The target is peptide deformylase from an unclassified bacterium.

Target sequence: MFDLITYPNDILKQKTKDVKKVDKDIRKIVNEMKKIMKRNNGVGLAANQIGLDISIFIAESGNKILTFINPKILKFEGEKVLLEEGCLSLPNIWGKIKRYPKVEVEYLDLFGKKKKIKAQGFLAQIIQHEIDHLNGILFAEKAEKLYKIEEIDKQEALNK

Starting minibinder: MSKLFLIFQFFNMALESNDEEIIIKGMQQMLGVDEEEIKREIERLRSKGLDNEEIAFEFAKRELEKFPTSKEFEAFEKRFEEGLEEVKKRKQ

A model of the two together, with the target as the first chain:
């Protein structure tokens, strides 16, 4: 059984390995990832966040969950915008990070079929966040400003 | 990536723009529902006297109510309601 891994853990800092063959074992792993993401109220999850050193992430897009195997951003479009993010593996931290508003990404689906999409809005943000995970990069390393839940509580008390 | 902060991002964008189109696009991205369905719900809420900010608040609140209670959720919910109160003060 897989479960969410939280910082500190070395696997979160490791670049993942490409999936060589998309088979039923990969599809079983993705089903477990979906359960873990839903249980933790996530909109994206990378396989190394559950202890698997493989290049897979999942992301919500509307009412569906898309699966990205061996993803590669082909193109970044637009000027970076400052957005808010939190990470399931960093449960007490959130922050502000610059992301591109549009990305073109190439990947394999659950049947090993090559796909290419242009993503924008929340999906573009999620894709960049999750691909960073697959490269061993936590959003906190790139954020311009970080907050701890503890600091938020103290800040609010002072302002009242 | 946590859903909680995406909801907050949606609400902040809607409040700062005061733009129905931002609300429609944000809800499409979060829920995947048809644009016409979102427009119908916006019209329903407007018929009850809600403005753009109150409509955005209602949508964000519905998404937040799906979360189990936690320390992060409570801190976020407070920021969210304070943001709405600030916007309402600016309109008076």
């Amino acid at each position: 059984m897989f479960d969410l891994i939280t910082y500190p853990n070395d696997i979160l800092k490791q670049k993942t390995k490409d999936v060589k063959k998309v088979d039923k074992d990969i599809r079983k792993i993705v089903n477990e990832m979906k359960k873990i993401m839903k249980r933790n109220n996530g909109v994206g999850l990378a396989a190394n966040q559950i202890g698997l050193d493989i290049s897979i992430f999942i992301a919500e897009s509307g009412n569906k969950i898309l699966t990205f195997i061996n993803p590669k951003i082909l193109k970044f479009e637009g000027e970076k915008v400052l957005l808010e993010e939190g990470c399931l593996s960093l449960p007490n931290i959130w922050g502000k990070i610059k992301r591109y508003p549009k990305v073109e990404v190439e990947y394999l689906d659950l049947f090993g079929k090559k796909k290419k999409i242009k993503a924008q809005g929340f999906l573009a943000q999620i894709i960049q966040h999750e691909i960073d995970h697959l490269n061993g990069i936590l959003f906190a390393e790139k954020a311009e400003k970080l907050y701890k839940i503890e600091e938020i509580d103290k800040q609010e008390a002072l302002n009242k | 990536m946590s859903k909680l902060f995406l909801i907050f991002q949606f609400f902040n964008m809607a409040l700062e723009s005061n733009d129905e189109e931002i609300i429609i696009k944000g809800m499409q991205q979060m829920l995947g529902v048809d644009e016409e369905e979102i427009k119908r719900e916006i019209e329903r809420l407007r018929s009850k006297g809600l403005d753009n900010e109150e409509i955005a608040f209602e949508f964000a609140k519905r998404e937040l109510e799906k979360f189990p209670t936690s320390k992060e959720f409570e801190a976020f919910e407070k920021r969210f309601e304070e943001g709405l109160e600030e916007v309402k003060k600016r309109k008076q």

All structures and binding effects here are computed predictions, and nothing has been measured.

The first trial is F10Y+Q29E+M30F. All three binder residues rest against the target's F122, and Q29 also hydrogen-bonds to the target backbone at G62 and F122. The prediction flags a possible no-op for affinity. Y10 only grazes F122, while E29 and F30 stay against it, and the G62 bond disappears. The patch seems to tolerate this combination, but the starting design stays.

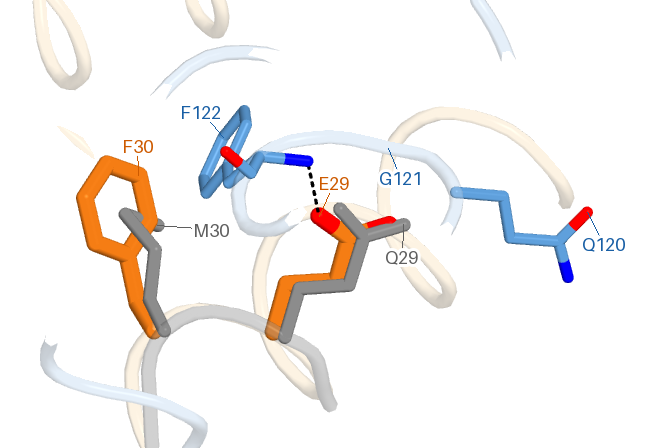
Q29E and M30F beside the target's Q120, G121 and F122, with old side chains in gray, new ones in orange and target residues in blue. Here and below, any dashes link polar atoms that lie close in one sampled model; the description keeps to bonds found in a majority of the models.

Next comes M1W+L6P+Q29K. The binder's M1 nestles among the target's V43, E85, Q125, I126 and H129, and its backbone hydrogen-bonds to V43, G44 and E130. L6 touches the target's V43 and F122, and Q29 holds G62 and F122. This variant's predicted affinity is far lower than that of the starting design. The binder can no longer be placed reliably on the target. Tryptophan may be too big for M1's site, and proline may disrupt the first helix, but no single mutation can be blamed.

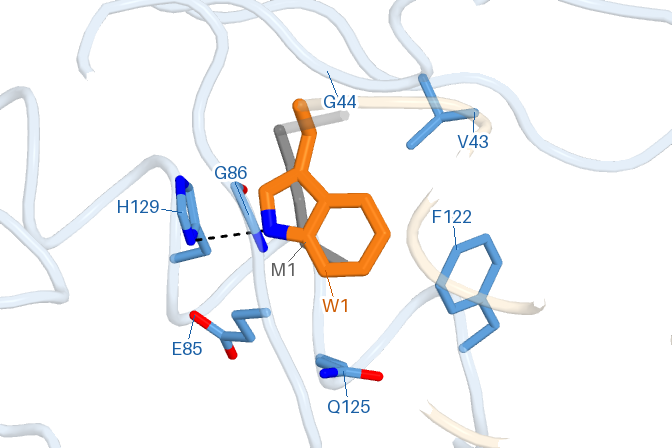
M1W among the target's V43, G44, E85, Q125 and H129.

In L31V+G32A+K78Y, the binder's L31 and G32 start out brushing the target's G62 and N63, while K78 lies against the target's E156, near the like-charged K160. The mutations make predicted binding about the same, and they are dropped. None of the new residues keeps a steady contact, and the binder shifts. Its Q29 lets go of G62 and F122, while its F5 reaches the target's I149 and its F8 reaches W94 and I152. These gains and losses may cancel.

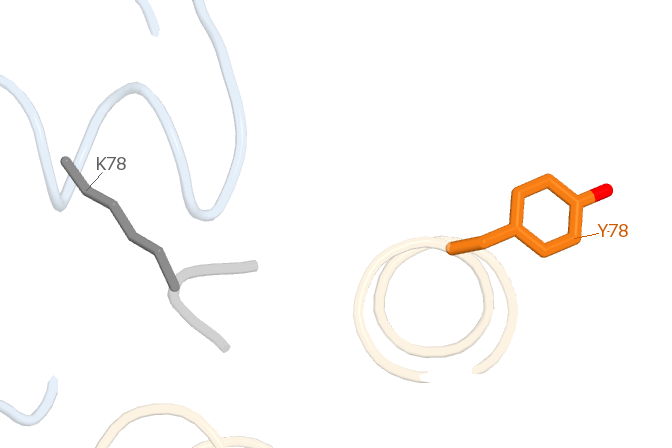
K78Y, with the old binder overlaid on the new pose and no target residue near enough to draw.

L31T changes only the leucine at the edge of the target's G62 and N63. The prediction flags a possible affinity gain, making this the best design so far. Threonine touches that loop just as lightly, so the contacts don't explain the gain. Perhaps a smaller, polar side chain is more comfortable there.

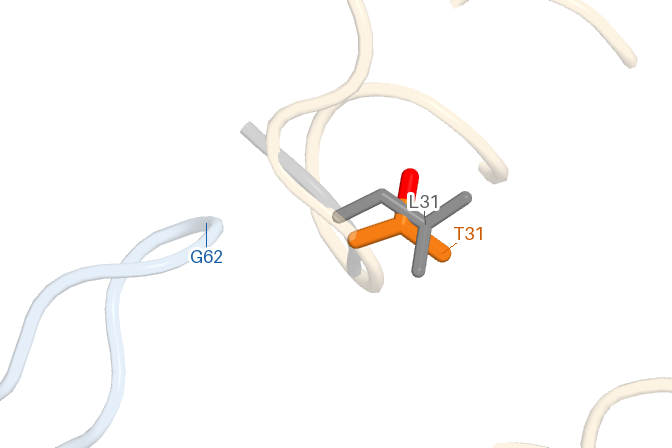
L31T next to the target's G62.

With T31 in place, Q9K replaces a glutamine that leans on the target's L83 and hydrogen-bonds to Q125 and the backbone of E84. The variant's computed affinity seems far lower than that of the best design so far. No dependable binding position emerges. An amide can both donate and accept hydrogen bonds, whereas lysine's longer, charged side chain only donates, which probably suits this site poorly.

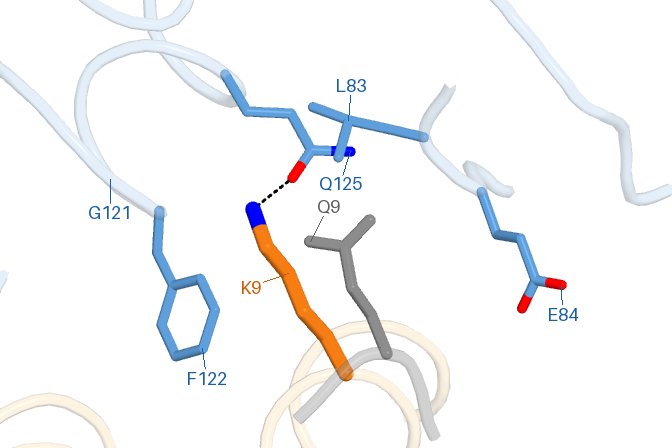
Q9K with the target's L83, E84, F122 and Q125.

E72M swaps out a binder glutamate that just skims the target's P91. It makes little difference to predicted binding and is not kept. Methionine settles against the target's I149, but that hydrophobic contact apparently brings no net benefit.

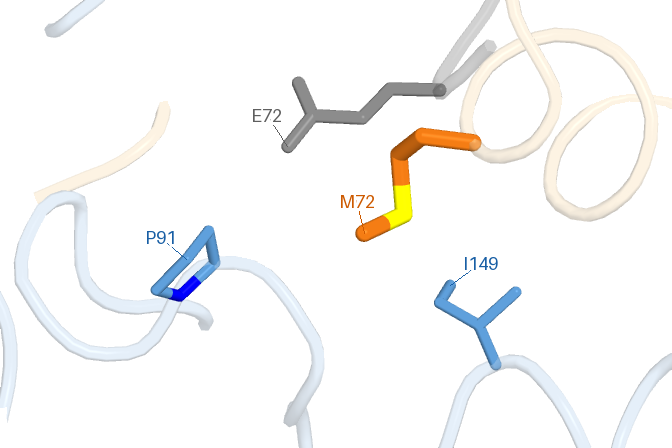
E72M near the target's P91 and I149.

Q9N returns to the glutamine that contacts the target's L83, E84 and Q125, shortening it by one carbon. The computed flag is a possible affinity gain, so the best design so far now carries L31T+Q9N. Asparagine preserves the hydrogen bonds and the L83 contact, and both it and the binder's F5 now press against E84. The shorter amide likely allows a snugger fit while retaining the chemistry that lysine lacks.

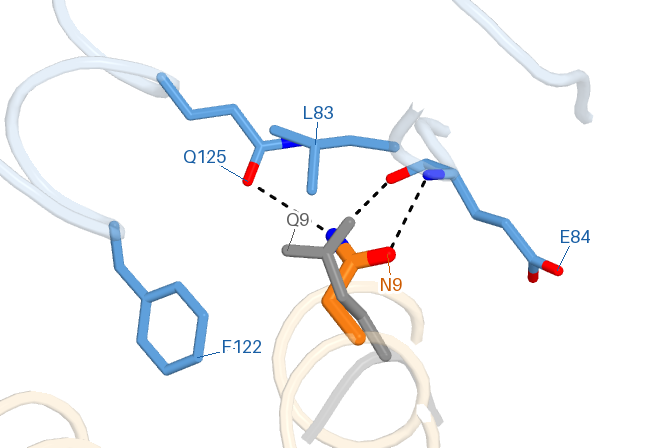
Q9N with the target's L83, E84, F122 and Q125.

T31Y puts an aromatic ring where threonine lightly touches the target's G62 and N63. Modelled affinity appears far lower than for the best design so far, and T31 stays. Tyrosine makes the same faint contacts, so again they offer no explanation. Position 31 may simply have too little room for a bulky side chain.

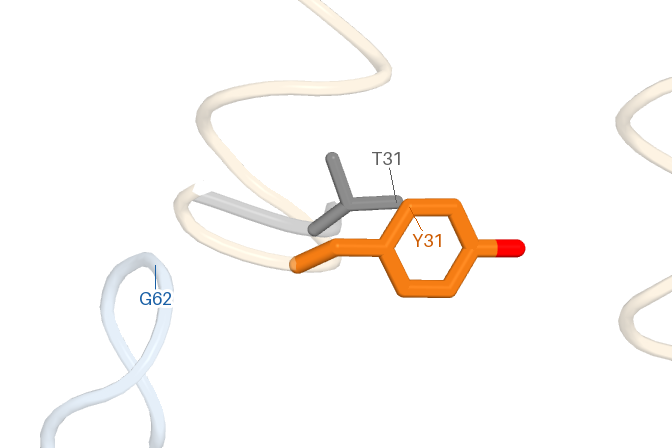
T31Y next to the target's G62.

The next trial is K3N+M30F+F67Y. The binder's K3 touches the target's V43 and shares a backbone hydrogen bond with N41, while M30 sits on F122 and F67 on N41. Together, the mutations make predicted binding much weaker. N3 and Y67 keep their predecessors' contacts, but F30 hardly reaches F122, and the binder's Q29 trades its hydrogen bond to the F122 backbone for one to the E60 backbone. A looser hold on F122 could be the cause, though M30F was tolerated in the first trial and can't be singled out.

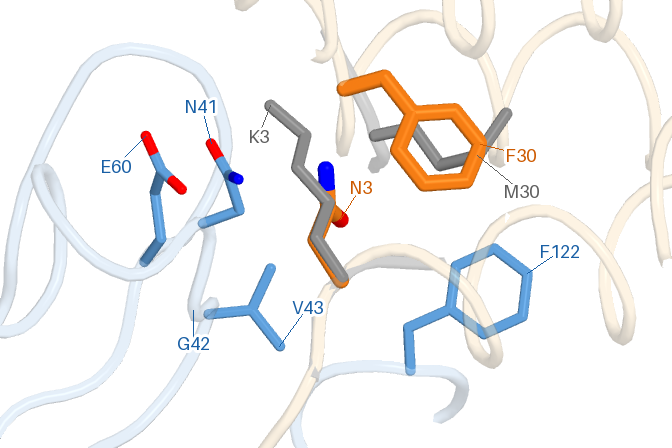
K3N and M30F with the target's N41, V43, E60 and F122.

E82D shortens a binder glutamate that only grazes the target's D153. The prediction flags another possible no-op, and the mutation is left behind. Aspartate has no lasting contact with the target, suggesting that this position contributes little.

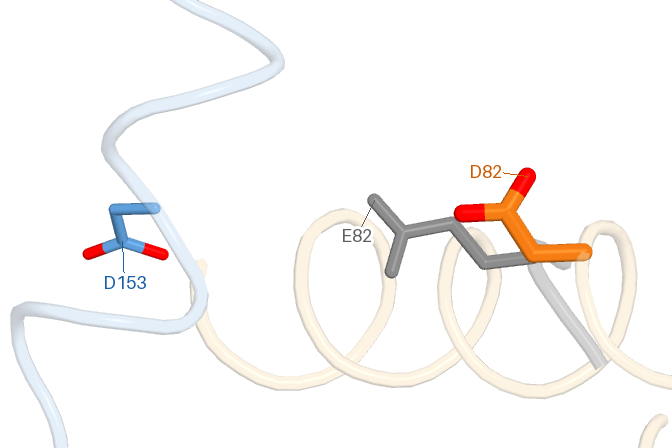
E82D near the target's D153.

F5K replaces a binder ring that lies against the target's E84, E85, G86 and W94. Compared with the best design so far, the variant has far lower predicted affinity. Lysine still touches E84, E85 and W94, and even forms a salt bridge with E84, but it loses G86. The charge pair probably cannot repay the loss of a flat, hydrophobic surface beside W94.

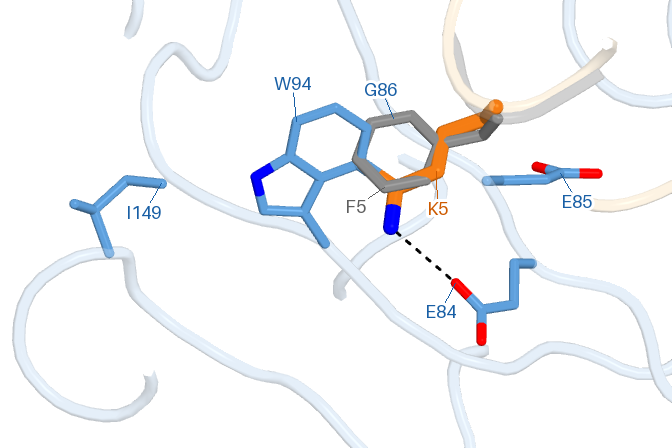
F5K among the target's E84, E85, G86 and W94.

L6M alters the leucine that meets the target's V43 and F122. It leaves computed binding essentially unchanged, so L6 stays. Methionine reaches the same partners, and a hydrophobic side chain of similar size appears to do the same job.

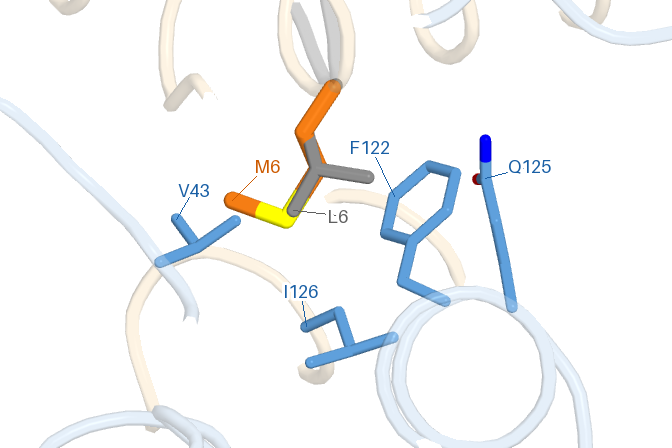
L6M with the target's V43, F122, Q125 and I126.

K78A trims a lysine that, in the best design so far, forms a salt bridge with the target's D153. The predicted flag is a possible no-op for affinity, and alanine is not adopted. It has no stable contact with the target, which implies that the bridge is worth little, as is common for charge pairs exposed to water.

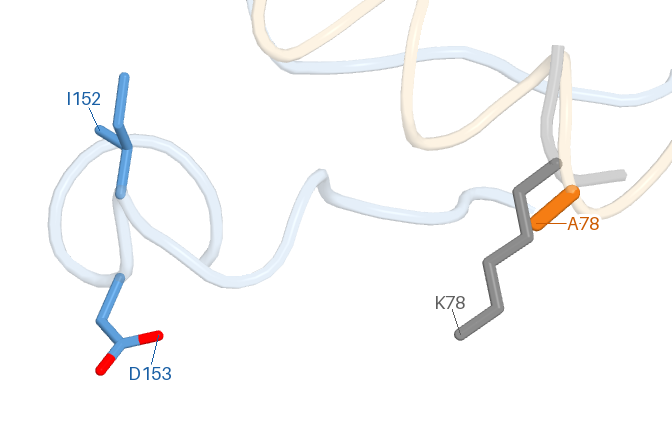
K78A beside the target's I152 and D153.

In M13A+E72D+R79Y, the binder's M13 starts against the target's F122 and its E72 against I149, while R79 lies on W94 and forms a salt bridge with E84. The variant's modelled affinity seems lower than that of the best design so far. D72 holds on to I149, but A13 falls short of F122, Y79 merely brushes E84, and the binder's F5 loses its E84 contact. The losses at positions 13 and 79 are both plausible causes, and this trial can't separate them.

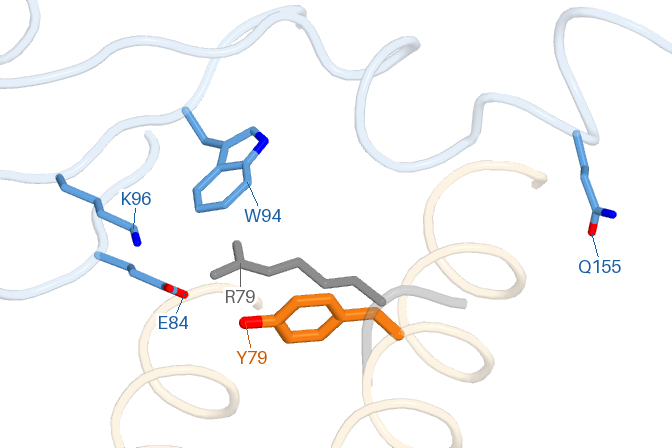
R79Y with the target's E84, W94, K96 and Q155.

A75V+F76Q+K78R changes the binder's fifth helix. A75 skims the target's I149, F76 has no steady partner on the target, and K78 pairs with D153. The mutations make predicted binding stronger, and all three are kept. V75 fits against the target's I149 and I152, Q76 lightly touches W94 and I149, and R78 gives up the salt bridge. Valine's added hydrophobic contact is a likely explanation, although it is not tested alone.

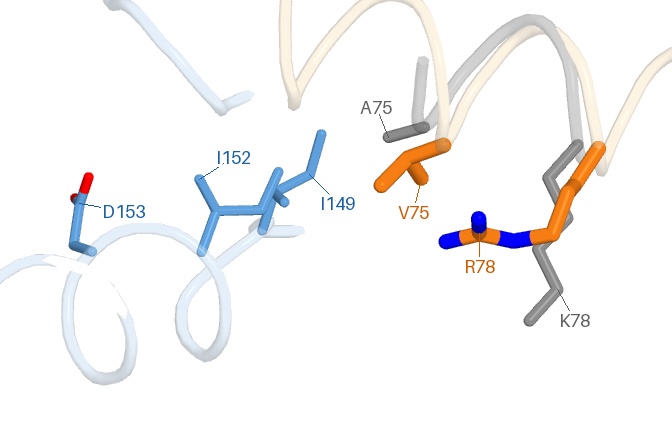
A75V and K78R with the target's I149, I152 and D153.

The best design overall carries Q9N+L31T+A75V+F76Q+K78R. It is predicted to bind far better than the starting design, through a confidently modelled interface.

Final sequence: MSKLFLIFNFFNMALESNDEEIIIKGMQQMTGVDEEEIKREIERLRSKGLDNEEIAFEFAKRELEKFPTSKEFEVQERRFEEGLEEVKKRKQ

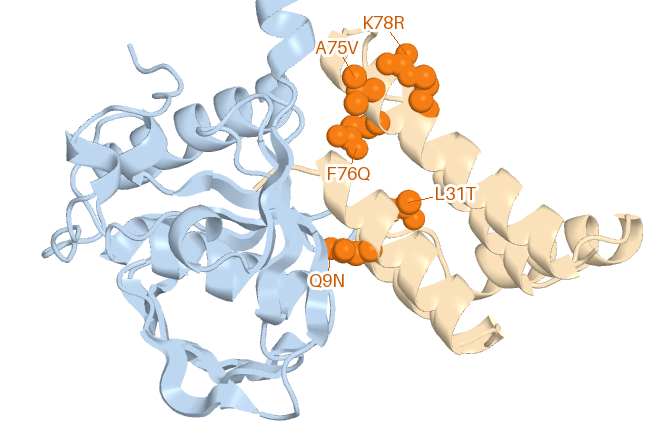
The whole final complex, with the target in pale blue, the binder in pale orange and side chains that differ from the start as orange spheres.

For this target, the predictions favor a binder anchored by its N-terminus. M1 tucks in among the target's V43, E85, Q125, I126 and H129, and the backbone of the first three residues hydrogen-bonds to N41, V43, G44, G86 and E130. Along the first helix, they favor phenylalanine at position 5 against the target's W94, leucine or methionine at 6, and a short amide at 9 to bond with E84 and Q125.

Around that anchor, the favored design covers the target's F122 with F10, M13, Q29 and M30, and keeps R79 against the target's E84 and W94. Threonine is preferred at binder position 31, and valine at 75 probably helps by meeting I149 and I152. The changes tried singly at positions 72, 78 and 82 matter little. The predictions argue against lysine at 5 or 9 and tyrosine at 31. Less directly, they warn against combining a bulky first residue with proline in the first helix, or giving up the M13 and R79 contacts together.